The starting design is a 90-residue minibinder that lays an extended strand along the edge of a sheet in its target, WD repeat-containing protein 82, and rests three helices against the neighboring surface.

Target sequence: MNSLTFKTKMQSNYFKNNRVSSCLICLLTDTIRYLSLHDNKYIRYFPGHSKRVVALSMSPVDDTFISGSLDKTIRLWDLRSPNCQGLMHLQGKPVCSFDPEGLIFAAGVNSEMVKLYDLRSFDKGPFATFKMQYDRTCEWTGLKFSNDGKLILISTNGSFIRLIDAFKGVVMHTFGGYANSKAVTLEASFTPDSQFIMIGSEDGKIHVWNGESGIKVAVLDGKHTGPITCLQFNPKFMTFASACSNMAFWLPTIDD

Starting binder: RRKFLRYRPVSQLPVGDVSPEVVKLLAQEVFEELDDAESEEDQEEVIKELLKEFRRLSGGSDSDSDASIERMVREAKKAIRAVRKELERR

Computed backbone of the complex, before any changes:
């Protein structure tokens, strides 16, 4: 009955006739829980990590997902089985994300390296490793691929984020100029067309850059009174949500 | 020429001290309601149950969470109507 989904256009043929809300929840624990929001029931538990889970990424194409934990491992799972499908030991705390095609995933290790893994050959180790300039002032808090798969965005708890080329591993841009004096986890995101990068700052503004040129193109004011910890797009209507203690919904203006 | 679209906020939803993970799920539920007016799910009840479960796992009081949850559901419905109305003007 319950369909496994973070619903996107890329997964529409997988969930073609049903709309069922469900989610993976770790809630500061070492056990991942799969909740059906429709049935208000936990469908499955995924035990295995020995320390808190800090990263989750759902496959865009099937019922698999990856998790990263303070136990310095990444685990590969299938929503239909409580047994871990794969286990990787890393030399540091990971952040992780699938690419948009669901064929590879990236792991950010110890806030200094990005490693790329082929899902069909994860036990053979990474097929690419990109070493970043070490910055002791902050930790990586997340990774995201652009929807076209060409770029990786590295989020930090500092006052900057980095955009890297996903194939060559070179830093394309370092975006800053916003405050994060309290080192909170701010959310950064690509626009769905992969052309712009957005981050919410601790003062409630949203900073936007062109990903190719690196030039800042906007500073948006949604009247947020605190750090923006959520930025999420709905590509169907080119609308997005941003949140602090209030969630704002945004639409593009007409005739621009 | 590629332009960044000029966005303006069209609705606000007070979410209080709800964790960012729950806030993301709430946004997804709002977007699903906007995407499919013929949804078979009762989005109000889904949102309510998600917030109750999160509060339970975080150790919150059931009585306090019930009042806050009902208010948040009302505000979410107002936000959905406001966004839908603005979309219909386009």
């Amino acid at each position: 009955m319950n369909s496994l989904t973070f619903k996107t256009k890329m997964q529409s043929n997988y969930f073609k006739n049903n709309r069922v809300s469900s989610c993976l929840i770790c809630l500061l624990t070492d056990t991942i829980r799969y909740l059906s929001l429709h049935d208000n029931k936990y469908i499955r538990y995924f035990p295995g990590h020995s320390k808190r889970v800090v990263a989750l990424s759902m496959s865009p194409v099937d019922d698999t997902f990856i998790s990263g934990s303070l136990d310095k491992t990444i685990r590969l799972w299938d929503l239909r089985s409580p047994n871990c499908q794969g286990l990787m030991h890393l030399q540091g705390k990971p952040v992780c994300s699938f690419d948009p095609e669901g064929l590879i995933f990236a792991a950010g290790v110890n806030s200094e390296m990005v490693k790329l893994y082929d899902l069909r050959s994860f036990d053979k180790g990474p097929f690419a490793t990109f070493k970043m300039q070490y910055d002791r002032t902050c930790e990586w808090t997340g990774l995201k691929f652009s929807n076209d798969g060409k770029l990786i965005l590295i989020s930090t708890n500092g006052s900057f984020i980095r955009l890297i080329d996903a194939f060559k591993g070179v830093v394309m841009h370092t975006f800053g100029g916003y405050a994060n004096s309290k080192a909170v986890t701010l959310e950064a995101s690509f626009t769905p067309d992969s052309q712009f990068i957005m981050i919410g700052s601790e003062d409630g503004k949203i900073h936007v850059w062109n990903g190719e040129s690196g030039i800042k193109v906007a500073v948006l004011d949604g009247k947020h009174t605190g750090p923006i910890t959520c930025l999420q797009f709905n590509p169907k209507f080119m609308t997005f949500a941003s949140a602090c203690s209030n969630m704002a919904f945004w639409l593009p203006t007409i005739d621009d | 020429r590629r332009k960044f679209l000029r966005y303006r906020p069209v609705s606000q939803l007070p979410v209080g001290d709800v964790s960012p993970e729950v806030v993301k799920l709430l946004a997804q539920e709002v977007f699903e309601e906007l995407d499919d007016a013929e949804s078979e799910e009762d989005q109000e009840e889904v949102i309510k149950e998600l917030l109750k479960e999160f509060r339970r796992l975080s150790g919150g009081s059931d009585s306090d969470s019930d009042a806050s949850i009902e208010r948040m559901v009302r505000e979410a419905k107002k936000a959905i109507r406001a966004v839908r109305k603005e979309l219909e003007r386009r």

The binder's strand and flanking loops make backbone hydrogen bonds along the target from Ser245 to Thr253, while binder Phe4, Tyr7 and Phe31 settle into largely hydrophobic patches. All structures and outcomes here are computed, with nothing measured in a lab. Each variant is built on the template, the best design so far.

Does Glu29Asp make the binder less effective at binding the target?

Prediction: Yes, less effective. In the first helix, binder Glu29 only grazes target Ser21, and the shorter aspartate only grazes target Lys9. Such marginal contacts explain little, but the binder also shifts, losing the hydrogen bond from its Glu49 to target Asn40 and the contact of its Arg90 with target Leu251.

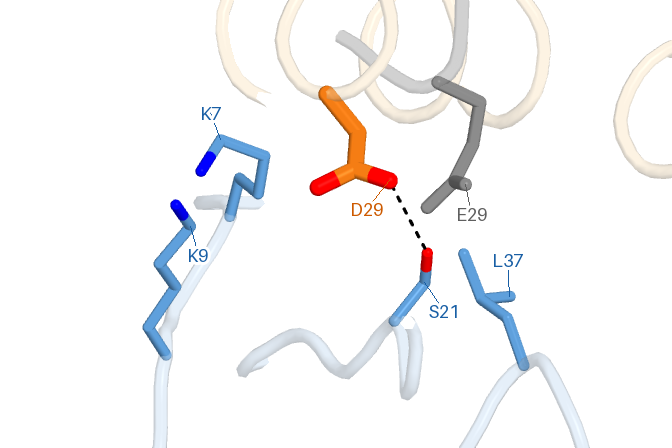
Glu29Asp with target Lys7, Lys9, Ser21 and Leu37, showing the old side chain in gray, the new one in orange and target residues in blue. In every panel, a dashed line is a polar contact in that particular model; the description keeps to bonds found in a majority of the models.

Is the variant with Leu5Trp and Arg6Leu an improvement over the template?

Prediction: No, it's a step backward. In the binder's opening loop, tryptophan meets the same target residues as Leu5 does, Met238 and Pro252. Leucine at position 6 keeps the backbone bonds to target Thr253 but gives up arginine's salt bridge to target Asp256, and the binder moves. Either the added bulk or the lost charge could be responsible.

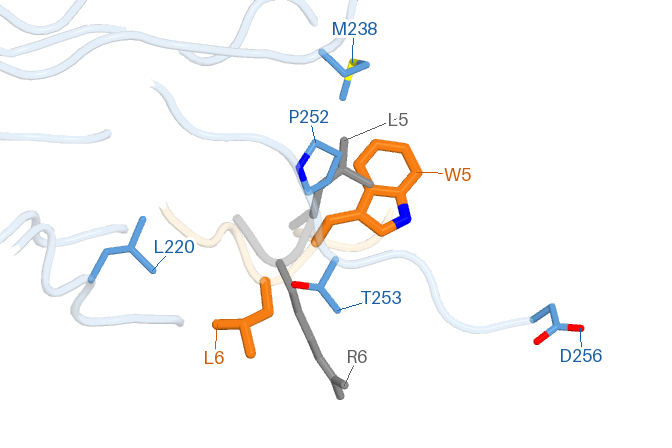
Leu5Trp and Arg6Leu with target Leu220, Met238, Pro252, Thr253 and Asp256.

Which direction does binding move with Tyr7Phe and Lys24Met?

Prediction: Downward. On the binder's strand, Phe7 keeps tyrosine's hydrophobic neighbors but lacks the hydroxyl that bonds to the backbone of target Met238. In the first helix, Met24 lies against target Gln232, abandoning lysine's salt bridge to target Glu187 and contact with Cys230. Both swaps remove a polar link and the pose changes, so neither can be singled out.

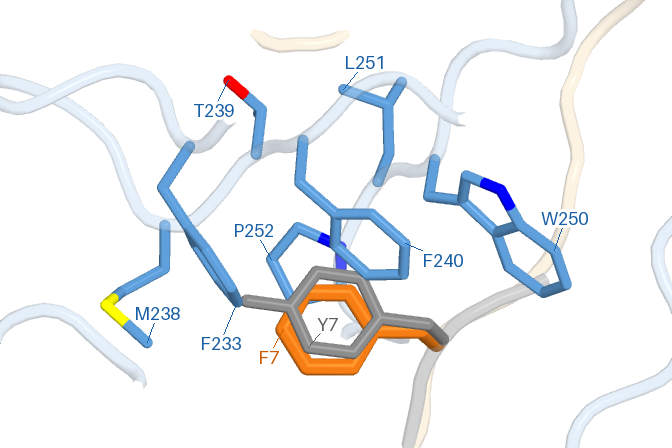
Tyr7Phe among target Met238, Phe240, Trp250, Leu251 and Pro252.

Do Val10Ala and Lys24Arg render the binder less effective?

Prediction: Yes, less effective. Binder Ala10 preserves the strand's backbone bond to target Phe249 and still touches Leu251. Binder Arg24 retains the salt bridge to target Glu187, exchanging contact with Cys230 for Gln232. Alanine's smaller hydrophobic surface is a plausible cost, though the arginine, or the lost salt bridge between binder Arg6 and target Asp256, may also matter.

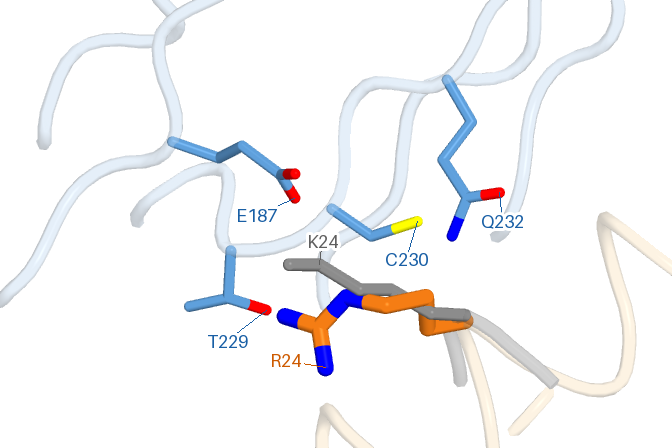
Lys24Arg with target Glu187, Thr229, Cys230 and Gln232.

Is the Glu53Lys variant an improvement over the template?

Prediction: No, it's on par. In the second helix, binder Glu53 leans on target Leu35 and Tyr42 and hydrogen-bonds to the latter, whereas lysine finds no lasting partner. As the binder resettles, its Tyr7 gains packing with target Met238 and its Leu25 with target Leu37, perhaps offsetting the loss. The swap is not kept.

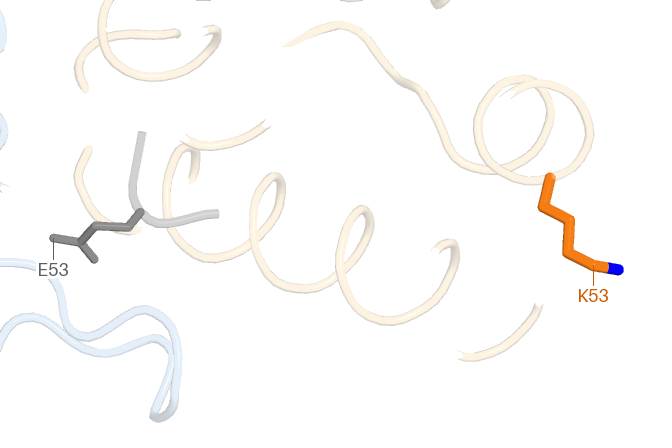
Glu53Lys, with the old binder laid onto the new pose and no target residue near enough to draw.

Which way does binding move with Glu41Asp?

Prediction: Nowhere; it stays about flat. Neither acid at this binder loop position holds a steady contact with the target, which may be why shortening it matters little. New contacts along the binder's first helix bring no clear benefit, and the starting design remains the template.

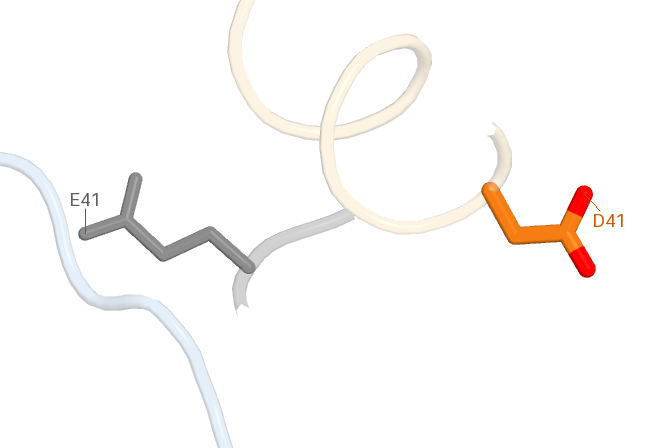
Glu41Asp, with the old binder overlaid on the new pose and no target residue within drawing range.

Do Arg6Lys and Tyr7Trp leave the binder less effective?

Prediction: No, more effective. Binder Lys6 keeps the backbone pairing with target Thr253 but forms no salt bridge to Asp256. Binder Trp7 loses tyrosine's hydrogen bond, yet its larger ring adds packing against target Phe233, Met238 and Thr239 while retaining Phe240, Trp250, Leu251 and Pro252. Better filling of this pocket is the likely reason, although Tyr7Trp is not tested alone. Both swaps enter the template.

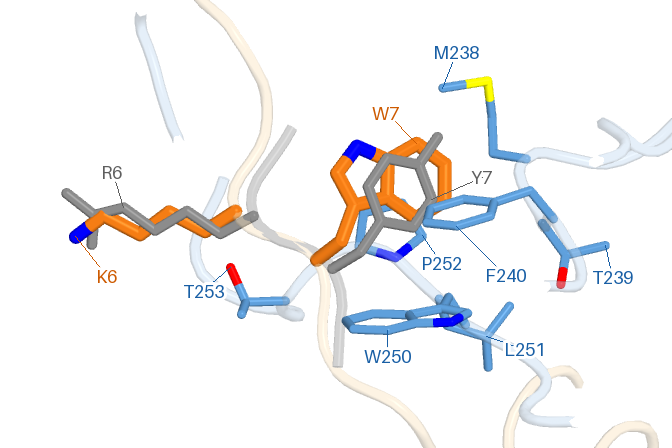
Arg6Lys and Tyr7Trp with target Met238, Thr239, Phe240 and Trp250 through Thr253.

Does the Arg8Lys variant improve on the template?

Prediction: No, it's roughly level. Either residue on the binder's strand pairs its backbone with target Leu251 and rests against Thr253. With charge and local contacts preserved, the two seem interchangeable, and the template keeps Arg8.

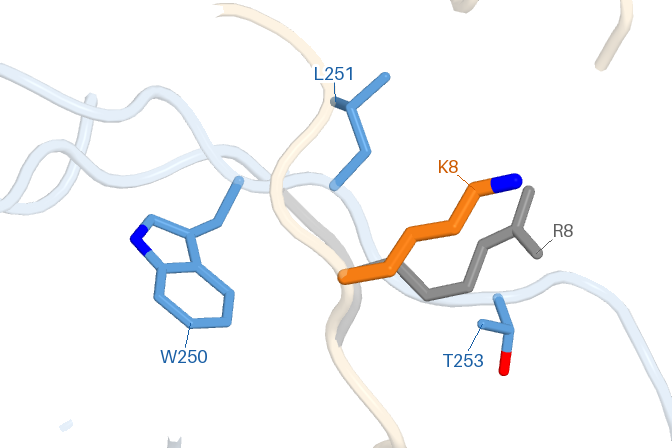
Arg8Lys beside target Trp250, Leu251 and Thr253.

In which direction does Glu32Phe move binding?

Prediction: Downward. Glu32, in the binder's first helix, lies against target Lys16, a natural neighbor for an acid. Phenylalanine makes no stable contact, so the swap probably trades a favorable charge for a ring with nowhere to bury itself. The binder's second helix also loses packing against target Asn40 and Tyr42.

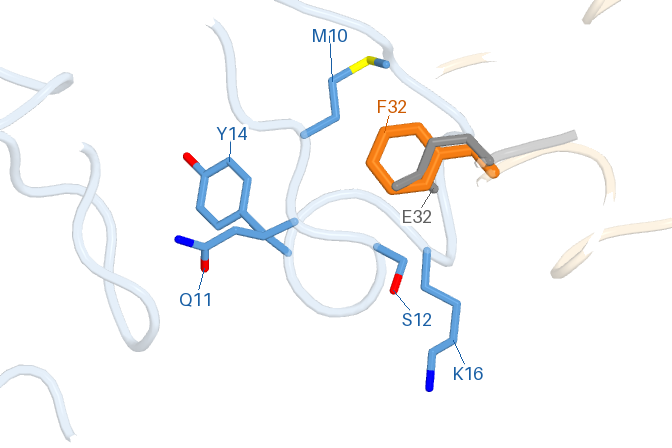
Glu32Phe with target Met10, Gln11, Ser12, Tyr14 and Lys16.

Does Val15His render the binder less effective?

Prediction: Yes, far less effective. In the loop after the strand, binder Val15 pairs its backbone with target Ser245 and nestles against Ser245, Asn246 and Met247. Histidine bonds to the backbone of target Cys244 instead and loses Met247. The binder shifts, and both its residue 15 and Gly16 lose their backbone bonds to target Ser245. The larger, more polar ring apparently cannot fit without unfastening this loop.

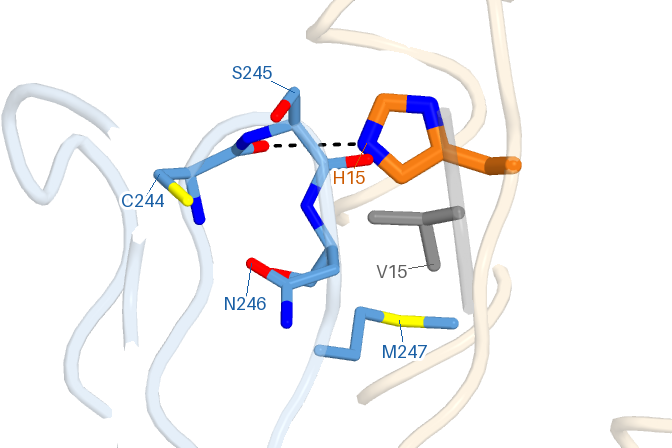
Val15His with target Cys244, Ser245, Asn246 and Met247.

Is the variant with Phe4Pro and Asp17Gly an improvement over the template?

Prediction: No, it's a step backward. Binder Phe4 covers a hydrophobic patch of target Phe196, Val208, Val217, Ala218 and Leu220, and proline keeps none of these contacts. The pose changes, bringing binder Leu5 onto target Phe196. Binder loop position 17 has no steady partner before or after, so the missing ring is the likelier cause, though glycine's flexibility could contribute.

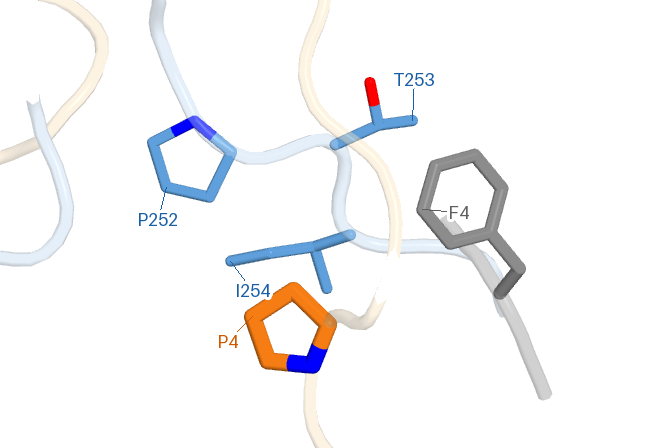
Phe4Pro, with the old binder laid onto the new pose and target Pro252, Thr253 and Ile254 drawn.

Which direction does binding move with Glu53Asp?

Prediction: Downward. The shorter acid no longer reaches target Leu35 or Tyr42 and merely brushes Asn40. Lysine gives up the same partners without a clear penalty, so that loss alone is not the explanation. The difference may lie elsewhere, since here binder Lys24 and Gln28 both lose hydrogen bonds to target Gln232.

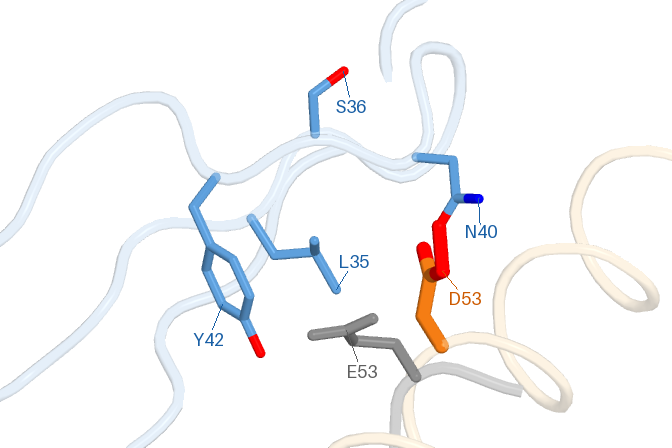
Glu53Asp with target Leu35, Ser36, Asn40 and Tyr42.

Does Asp35Asn make the binder less effective?

Prediction: No, more effective. At the end of the template's first helix, Asp35 forms a salt bridge with target Lys236. Neutral asparagine still lies against that lysine, and also hydrogen-bonds to target Asn234 and touches Phe237. An amide may suit this partly aromatic loop better than a charge, and new salt bridges from binder Glu29 and Glu32 to target Lys7 may help. The swap is carried forward.

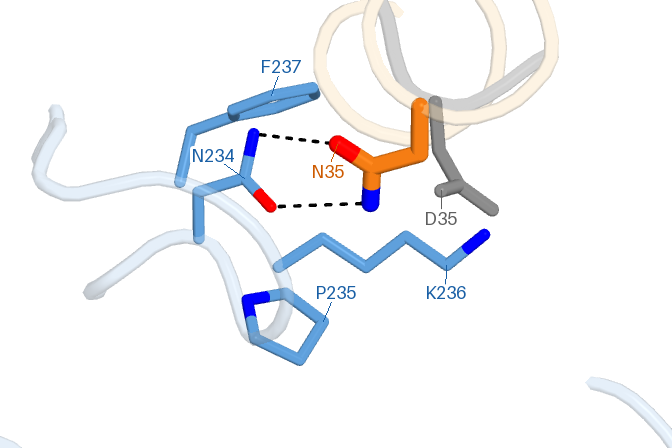
Asp35Asn with target Asn234, Pro235, Lys236 and Phe237.

Is the Pro9Val variant an improvement over the template?

Prediction: Yes, an improvement. Binder Pro9 touches target Trp250, while valine reaches both Trp250 and Ala248. Its branched side chain also favors strand geometry, which may steady the pairing with the target's sheet. Nearby, binder Phe4 picks up target Met198. The swap joins the template.

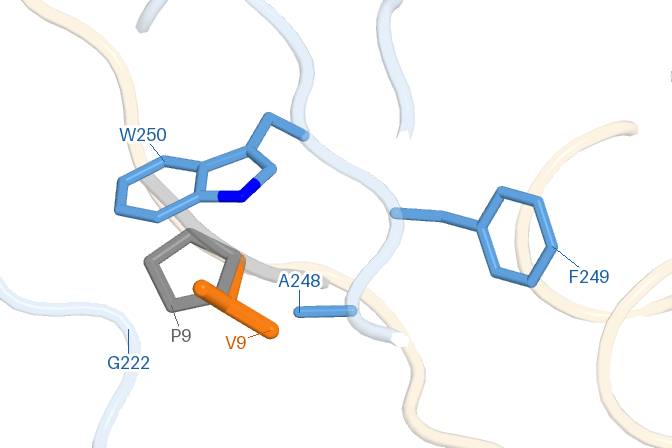
Pro9Val with target Gly222, Ala248, Phe249 and Trp250.

The best design overall carries Arg6Lys, Tyr7Trp, Pro9Val and Asp35Asn. It is predicted to bind far better than the starting design, with a confidently modelled interface.

Final binder: RRKFLKWRVVSQLPVGDVSPEVVKLLAQEVFEELNDAESEEDQEEVIKELLKEFRRLSGGSDSDSDASIERMVREAKKAIRAVRKELERR

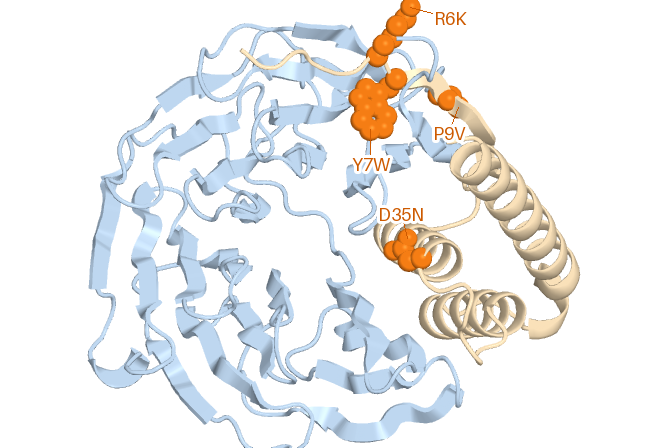
The final complex, with the target in pale blue, the binder in pale orange and the side chains that differ from the start as orange spheres.

The predictions favor a binder that extends the target's sheet, pairing its backbone with target Ser245, Met247, Phe249, Leu251 and Thr253. Along that stretch, the preferred binder side chains are hydrophobic: phenylalanine at 4, tryptophan at 7 (tested together with Lys6), and compact, branched valines at 9, 10 and 15. Position 8 accepts arginine or lysine.

On the helices, the favored design sets binder Lys24 against target Glu187, binder Glu32 against target Lys16, and a neutral amide at binder 35 beside target Asn234 and Phe237. Binder Phe31 sits against target Phe233, Phe240 and Phe249, though no swap tests it.

Above all, the predictions argue against a bulky, polar histidine at binder position 15. They also disfavor shortening the glutamates at 29 and 53, placing phenylalanine at 32 and, on the less certain evidence of paired swaps, removing the ring at 4 or trimming the valine at 10.